# Mutating a nanobody against cytochrome c oxidase assembly factor 6 homolog

The target was cytochrome c oxidase assembly factor 6 homolog: MTLSSRQRRREPGRRRARGQFAGMAAPSMKERQACWGARDEYWKCLDEKAEDASQCEQLRSAFESRCPQQWIKYFDKRRDYLKFKEKFEAGQFQPSKTTAQS

The starting nanobody, numbered sequentially along its chain, was: DVQLVESGGGSVQAGGSLRLSCAASGRTVSDATMAWFRQAPGKEREFVVAIESELGLISYADSVKGRFTISVDNAKDTVYLQMNSLKPEDTAVYYCAAFLSTTKTRRPILYWGLGTQVTVSS

The two are predicted to dock like this:
């Protein structure tokens, strides 16, 4: 048994959410660049299409094919949080303009 | 479908504390960015705090930073807002909100609770 909370099991490019990536082989630099590049192209499309993902399906598929599934989940949650934060910092988050109510 | 029920509101004197709860049903709180907003009489609803607990991300409005603390109990699907050093300016209806993006091809949805009144008297 090893007290390995301080040892060299760092995730590439991240030092938190360690348990989520435990047991996954670390992506090479080339694999990471391909995944992050595909993510960036997809996110750029979402920005240009006002978050209408139906207009970005080919780029979504490329993103999913080049990134491990745990990274896809991480990036999706992170983008959602960042978009939410952007809206509340801009004062655009009004209850009467949101259509999520029943 | 997500339902949010706030509780813990009430009246307190300035300098006091209150703890709000937001119980979620239909989805787990770990699937969402959870947030608190508040609306004072005659004002627009304003952001108070948000948390994405799986990523460990928390953002506080400047006006409450250092006085309010958000936390999550995933086993109970409940979000808490500890409000300390309360001021009359904190008087408002406090709303719990959940921001969910559950599909890759659709826009995220924002769910609101019904609100709980907090009154801080000087």
């Amino acid at each position: 048994m090893t007290l390995s909370s301080r040892q060299r099991r760092r995730e590439p490019g991240r030092r938190r959410a360690r348990g989520q990536f435990a047991g996954m082989a670390a992506p090479s630099m080339k694999e990471r660049q391909a995944c992050w590049g595909a993510r960036d192209e997809y996110w750029k499309c979402l920005d240009e299409k006002a978050e209408d993902a139906s207009q970005c399906e080919q780029l979504r598929s490329a993103f999913e094919s080049r990134c491990p599934q745990q990274w896809i989940k991480y990036f999706d949650k992170r983008r959602d949080y960042l978009k939410f934060k952007e809206k509340f910092e801009a004062g655009q988050f009004q209850p009467s303009k949101t259509t999520a109510q029943s | 479908d997500v339902q949010l029920v706030e509780s813990g509101g009430g009246s307190v004197q300035a300098g006091g504390s209150l703890r709000l709860s937001c119980a979620a049903s239909g989805r787990t709180v770990s699937d969402a960015t959870m947030a608190w907003f508040r609306q004072a009489p005659g004002k627009e609803r304003e952001f108070v705090v948000a948390i994405e607990s799986e990523l460990g991300l928390i953002s506080y409005a400047d006006s409450v930073k250092g006085r309010f603390t958000i936390s999550v109990d995933n086993a109970k699907d409940t979000v808490y807002l500890q409000m300390n050093s309360l001021k009359p300016e904190d008087t408002a209806v406090y709303y719990c909100a959940a921001f969910l993006s559950t599909t890759k091809t659709r826009r995220p949805i924002l769910y609101w609770g019904l609100g709980t009144q907090v009154t801080v008297s000087s």

All structures and effects on binding were computed from predictions of the interface, and none was measured.

## L55->Q/Y111->R

L55->Q/Y111->R was predicted to impair binding, so the starting nanobody remained the working design. In CDR2, L55 had rested against target Y74, K77 and R78, while Y111 in CDR3 had no consistent partner. The variant could not be placed reliably on the target. Losing leucine's hydrophobic packing was a plausible cause, but the mutations were not tested separately.

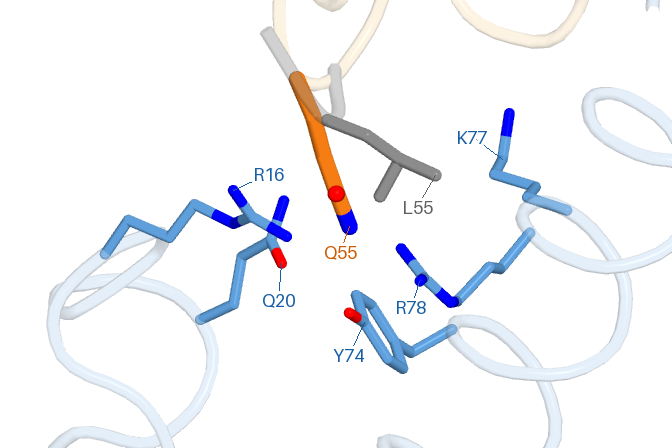
L55->Q overlaid on the earlier pose, with the old side chain gray, the new one orange and target residues, including Y74, K77 and R78, blue. Dashes in these pictures mark polar contacts in a single prediction; only those that persist from model to model count as bonds in the text.

## D31->L

Predicted affinity after D31->L stood below that of the working design. The CDR1 aspartate had only grazed target K77, yet with leucine no dependable binding mode emerged. An acid near that lysine may have supplied an attraction that a hydrocarbon could not.

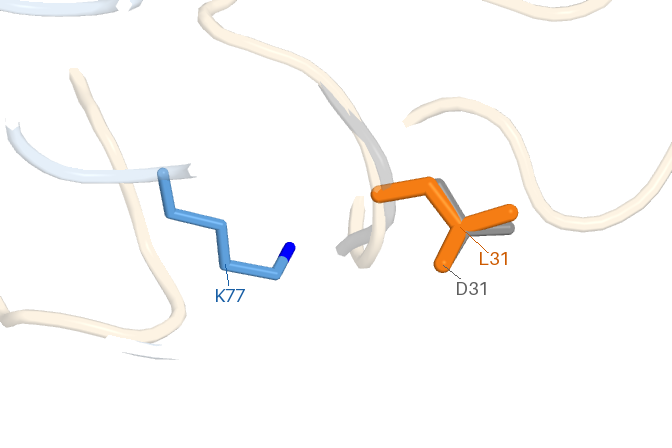
D31->L overlaid on the earlier pose, beside target K77.

## P108->K

P108->K in CDR3 was expected to leave affinity intact. Proline had made marginal contact with target D80, whereas lysine lay against it and formed a salt bridge. The binder also shifted, bringing its R106 near target R60, and that repulsion may have offset the new pairing. Proline stayed.

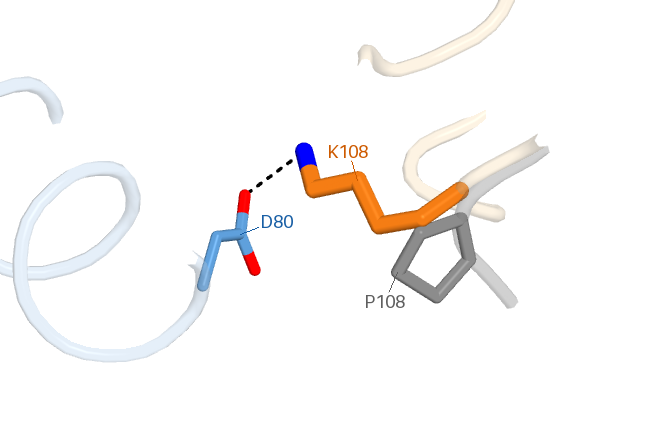
P108->K beside target D80.

## E52->Q

The computed outcome of E52->Q was strongly positive for binding, and this variant became the working design. Both side chains lay against target Y81 from CDR2. Elsewhere, binder R45 gained contact with target F93 and binder L110 with target F88, while binder S30 lost its backbone hydrogen bond to target K77.

Glutamine has nearly the shape of glutamate without the charge. Since taking water away from a carboxylate is costly, the neutral amide was probably easier to accommodate against the aromatic ring.

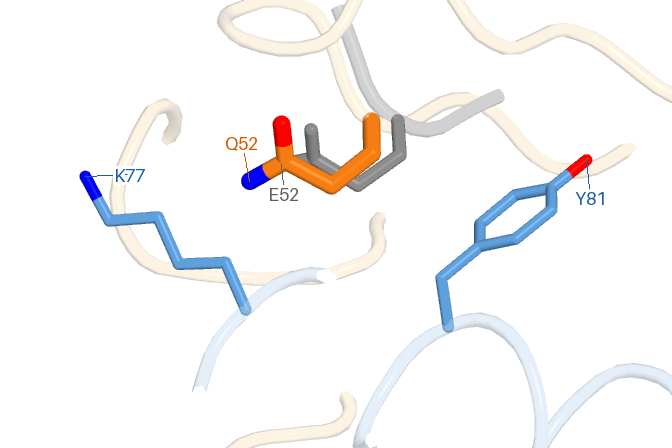
E52->Q with target K77 and Y81.

## L55->V

With L55->V, modelled binding came out about equal to the working design, which kept leucine. Valine still reached target Y74, K77 and R78, though a backbone hydrogen bond to target R10 disappeared. The binder repositioned, its L110 trading target F88 for F93. A smaller aliphatic side chain apparently sufficed on this patch.

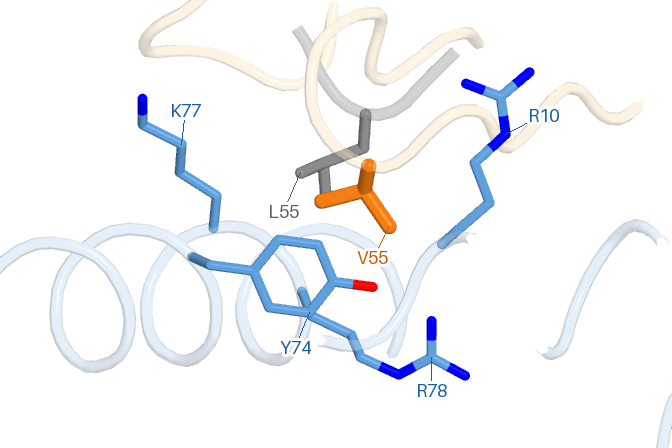
L55->V with target R10, Y74, K77 and R78.

## S59->G

Introduced into the working design, S59->G produced no net change in predicted binding and was not retained. This CDR2 serine had only brushed target Y81, K85 and E89, and glycine just brushed Y81. Although the binder moved and its L110 left target F88, the serine side chain seemed dispensable.

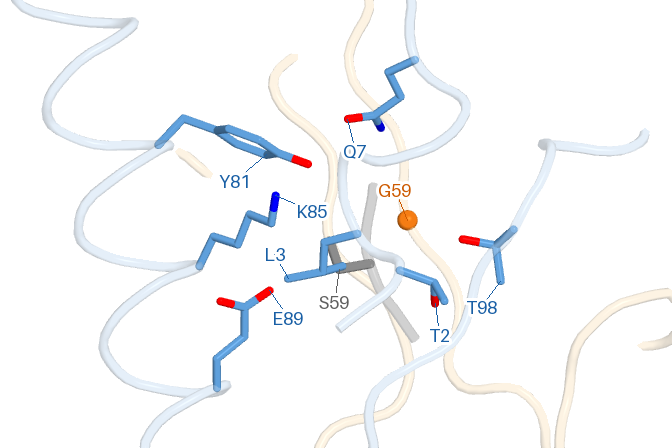
S59->G with target residues including Y81, K85 and E89.

## S59->R/R106->K

S59->R/R106->K was a probable wash by prediction and was set aside. Binder R59 formed a salt bridge with target E89. In CDR3, R106 had paired with target E64 while lying against the like-charged R60; lysine lost the pairing, met target A53 and stayed near R60. The altered pose also took binder Q52 off target Y81, so gains and losses may have cancelled.

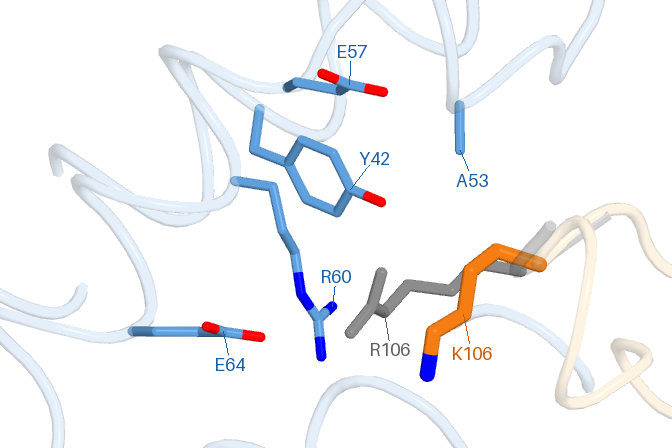
R106->K with target residues including A53, R60 and E64.

## S59->T/R106->Q

Computed affinity after S59->T/R106->Q stood level with the working design, and neither mutation was kept. Threonine hydrogen-bonded to target Y81, and binder R107 to the backbone of target A50. Glutamine only skimmed target E51 and A53, giving up both the attraction to E64 and the repulsion from R60, possibly an even trade.

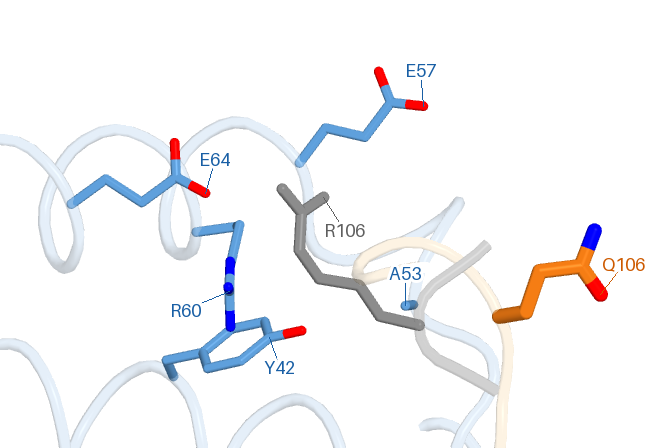
R106->Q with target residues including A53, R60 and E64.

## K104->M

K104->M was expected to leave affinity unchanged, and lysine stayed. Neither residue held a persistent target contact from this CDR3 position, which fitted the indifference to charge. Framework R45 lost contact with target F93 at no evident cost.

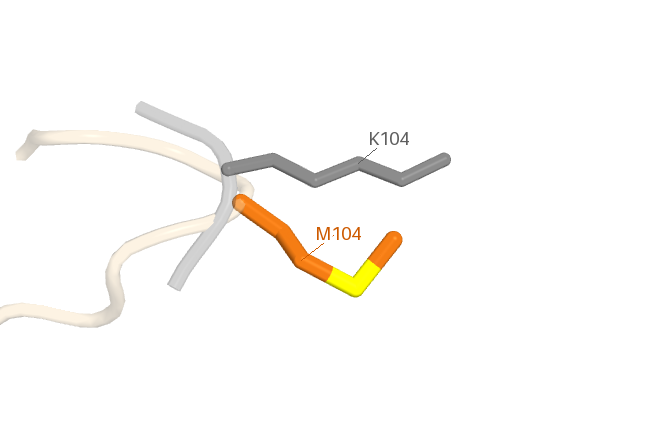
K104->M, with no target residue near enough to draw.

## Q52->Y

For Q52->Y, the computed effect on binding was strongly negative, so glutamine remained. It had lain against target Y81, but the tyrosine variant found no trustworthy placement. Aromatic rings often pack well together, yet this position may have lacked room for one.

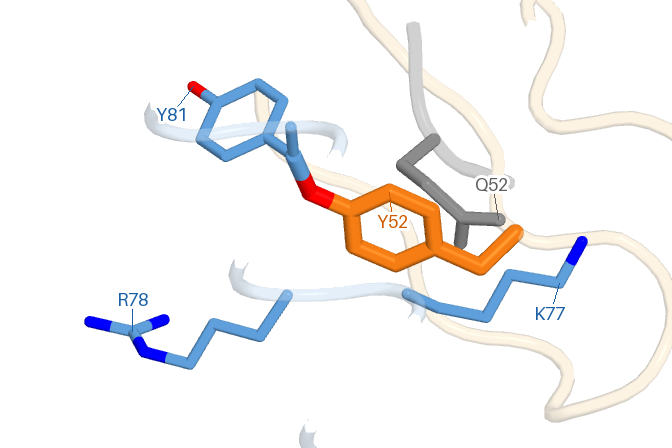
Q52->Y with target K77, R78 and Y81.

## F99->P

With F99->P, predicted binding came out far weaker, and the variant was dropped. In CDR3, F99 had spanned target D80, K83 and F84, whereas proline reached only F84. The binder shifted, and framework F37 and F47 both came off target F84. Losing the broad ring, constraining the backbone, or both could have disrupted this aromatic cluster.

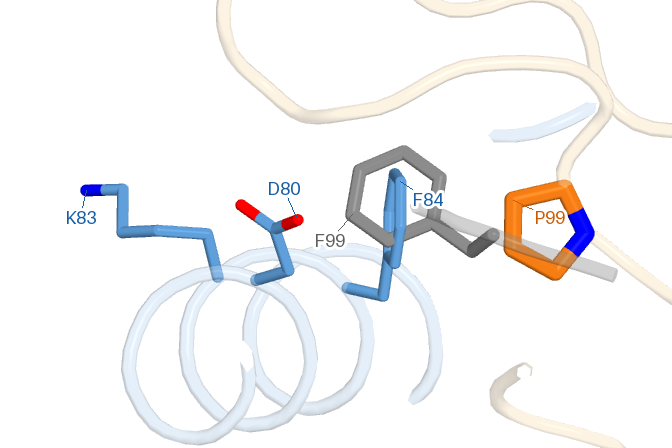
F99->P with target D80, K83 and F84.

## T33->V/R107->A

T33->V/R107->A produced a gain in modelled binding, and both mutations entered the working design. In CDR1, valine kept threonine's contacts with target Y81 and F84, replacing a hydroxyl with a methyl that plausibly suited the rings better. In CDR3, R107 had lightly touched target A50, E51 and D52, and alanine merely grazed E51. Neither mutation could be credited alone.

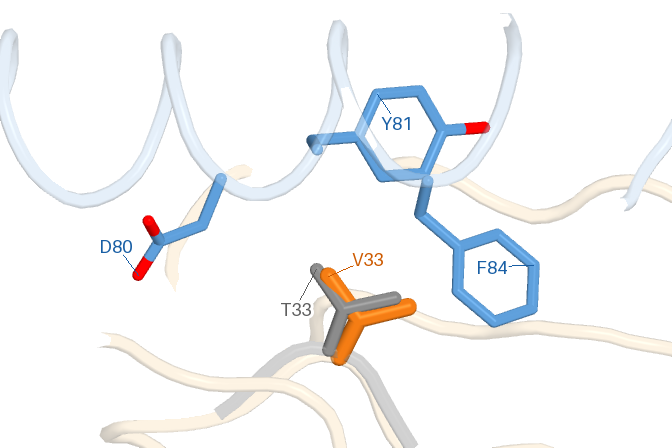
T33->V with target D80, Y81 and F84.

## V33->I/L57->P

V33->I/L57->P was predicted to be a severe impairment and was discarded. Isoleucine met target D80 and F84 instead of Y81 and F84, while proline in CDR2 lost leucine's hold on Y81. Binder Q52 also left that ring as the pose changed, although binder I58 reached it. The packing around target Y81 seemed to have unravelled, whether through the added bulk, the proline or both.

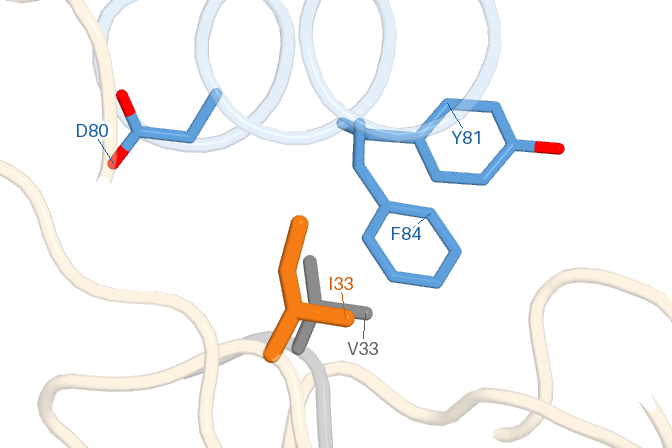
V33->I with target D80, Y81 and F84.

## L110->P

Predicted affinity after L110->P stood above that of the working design, and proline was carried forward. Leucine had leaned on target F88, while proline scarcely reached target S96, so the local contacts did not explain the gain.

Elsewhere in CDR3, K104 and T105 gained hydrogen bonds to the backbone of target A53 and E51, respectively, and in CDR2, S59 bonded to target Y81. Binder F99 came off target D80 and K83, and binder S101 lost a backbone bond to D80. Proline restricts backbone rotation and may have favored a CDR3 shape that fitted the target loop around E51.

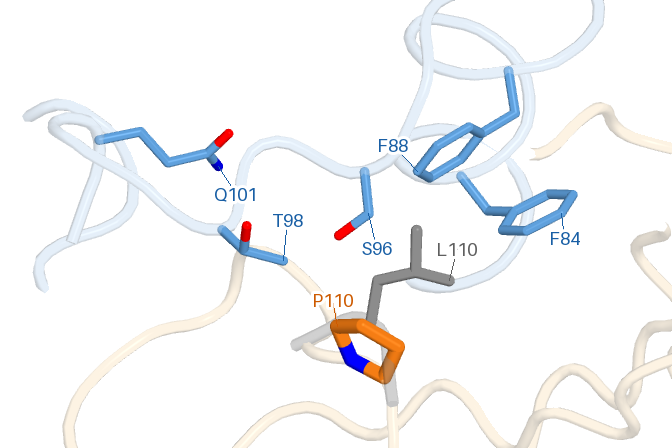
L110->P with target residues including F84, F88 and S96.

## A35->F/T105->K

Against the working design, A35->F/T105->K was computed to be sharply negative for binding and was rejected. In CDR1, phenylalanine added target F93 to alanine's contact with F84, while lysine lost threonine's bond to the target E51 backbone. The binder moved, its F47 trading target F84 for F88 and its F99 leaving F88. Crowding at F84 and the lost loop contact were both possible causes.

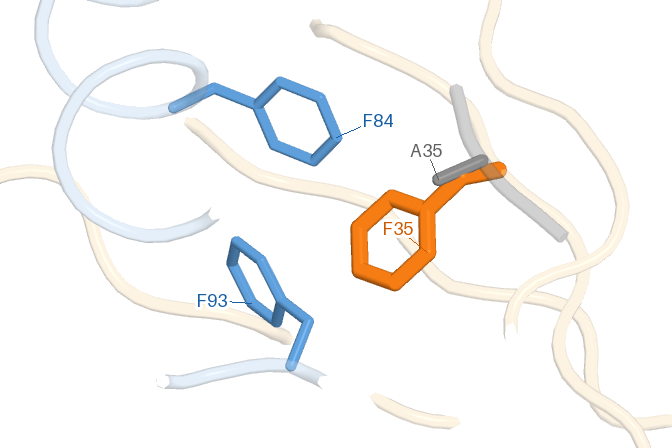
A35->F with target F84 and F93.

## A50->M

With A50->M in CDR2, modelled binding came out weaker, so alanine stayed. Alanine had contacted only target F84, whereas methionine reached Y81, F84, K85 and F88. However, binder A35 and F47 lost F84, and binder K104 lost its backbone bond to target A53. The longer side chain apparently made its contacts at its neighbors' expense.

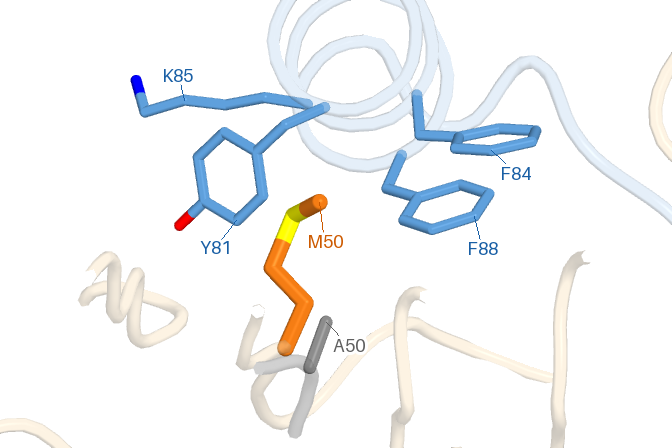
A50->M with target Y81, F84, K85 and F88.

## F99->V/P110->L

Introduced into the working design, F99->V/P110->L produced a large loss in predicted binding and was not kept. Valine held target F84 but not F88, and the restored leucine settled on target F93. In the shifted complex, binder K104, T105 and R106 lost their hydrogen bonds to the target loop. That fitted a role for P110 in shaping CDR3, though removing the F99 ring probably contributed too.

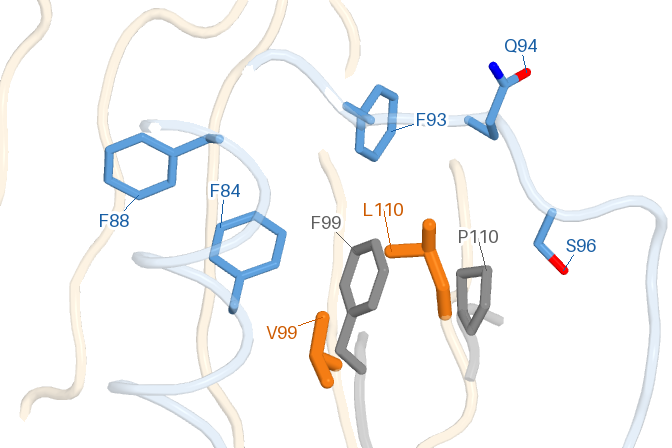
F99->V/P110->L with target residues including F84, F88, F93 and S96.

## Q52->D/G56->Q

The prediction for Q52->D/G56->Q was a major impairment, leaving the working design unchanged. Aspartate kept contact with target Y81 and formed a salt bridge with K77, against which Q52 had packed. Binder position 56, previously unengaged, reached target R18 and G19. Yet the pose moved, separating binder A35, T105 and P108 from target F84, E51 and K83, respectively. An acid again seemed unwelcome at 52, although losing glycine's flexibility could also have mattered.

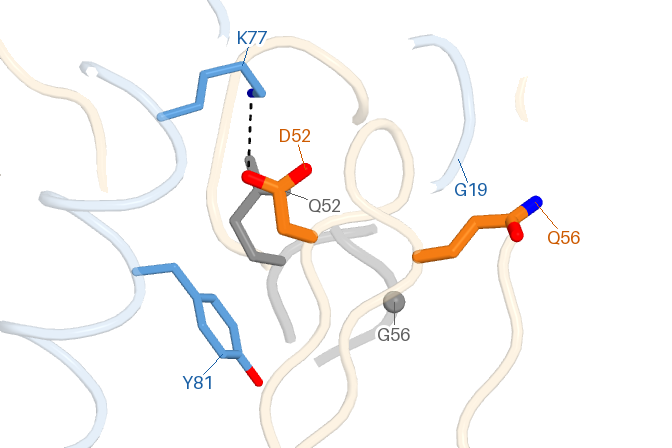
Q52->D/G56->Q with target G19, K77 and Y81.

## T33->V/E52->Q/R107->A/L110->P together

The best design carried T33->V/E52->Q/R107->A/L110->P and was predicted to bind far better than the start, with moderate confidence in its modelled interface.

Its sequence was: DVQLVESGGGSVQAGGSLRLSCAASGRTVSDAVMAWFRQAPGKEREFVVAIQSELGLISYADSVKGRFTISVDNAKDTVYLQMNSLKPEDTAVYYCAAFLSTTKTRAPIPYWGLGTQVTVSS

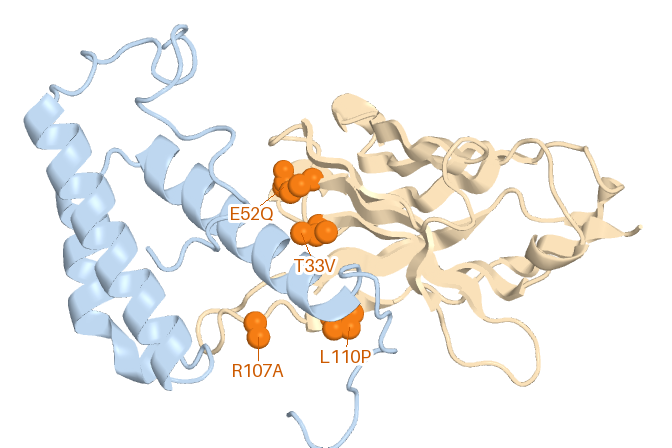
The final complex, with the target pale blue, the binder pale orange and side chains differing from the start as orange spheres.

The predictions favored close, largely hydrophobic packing around the target helix bearing Y81, F84 and F88. Binder F37, F47 and F99 supplied aromatic rings, A35 and A50 stayed small beside target F84, and V33 and L57 covered target Y81. The clearest preference was for neutral, medium-sized glutamine at binder position 52. Binder position 55 accepted leucine or valine, and 59 tolerated varied side chains.

Polar contacts surrounded this core in the favored model. Binder D31 and E54 paired with target K77, and binder R106 with target D76 and D80, while CDR3, with proline at 110, hydrogen-bonded to the backbone of target E51 and A53.

The predictions argued against an acid or a large ring at binder position 52, leucine at 31, added bulk at 50 and loss of the ring at 99. From paired mutations only, they also cautioned against bulk at 35 and proline at 57. Overall, they favored preserving the fit around target Y81 and F84 over adding contacts that disturbed it.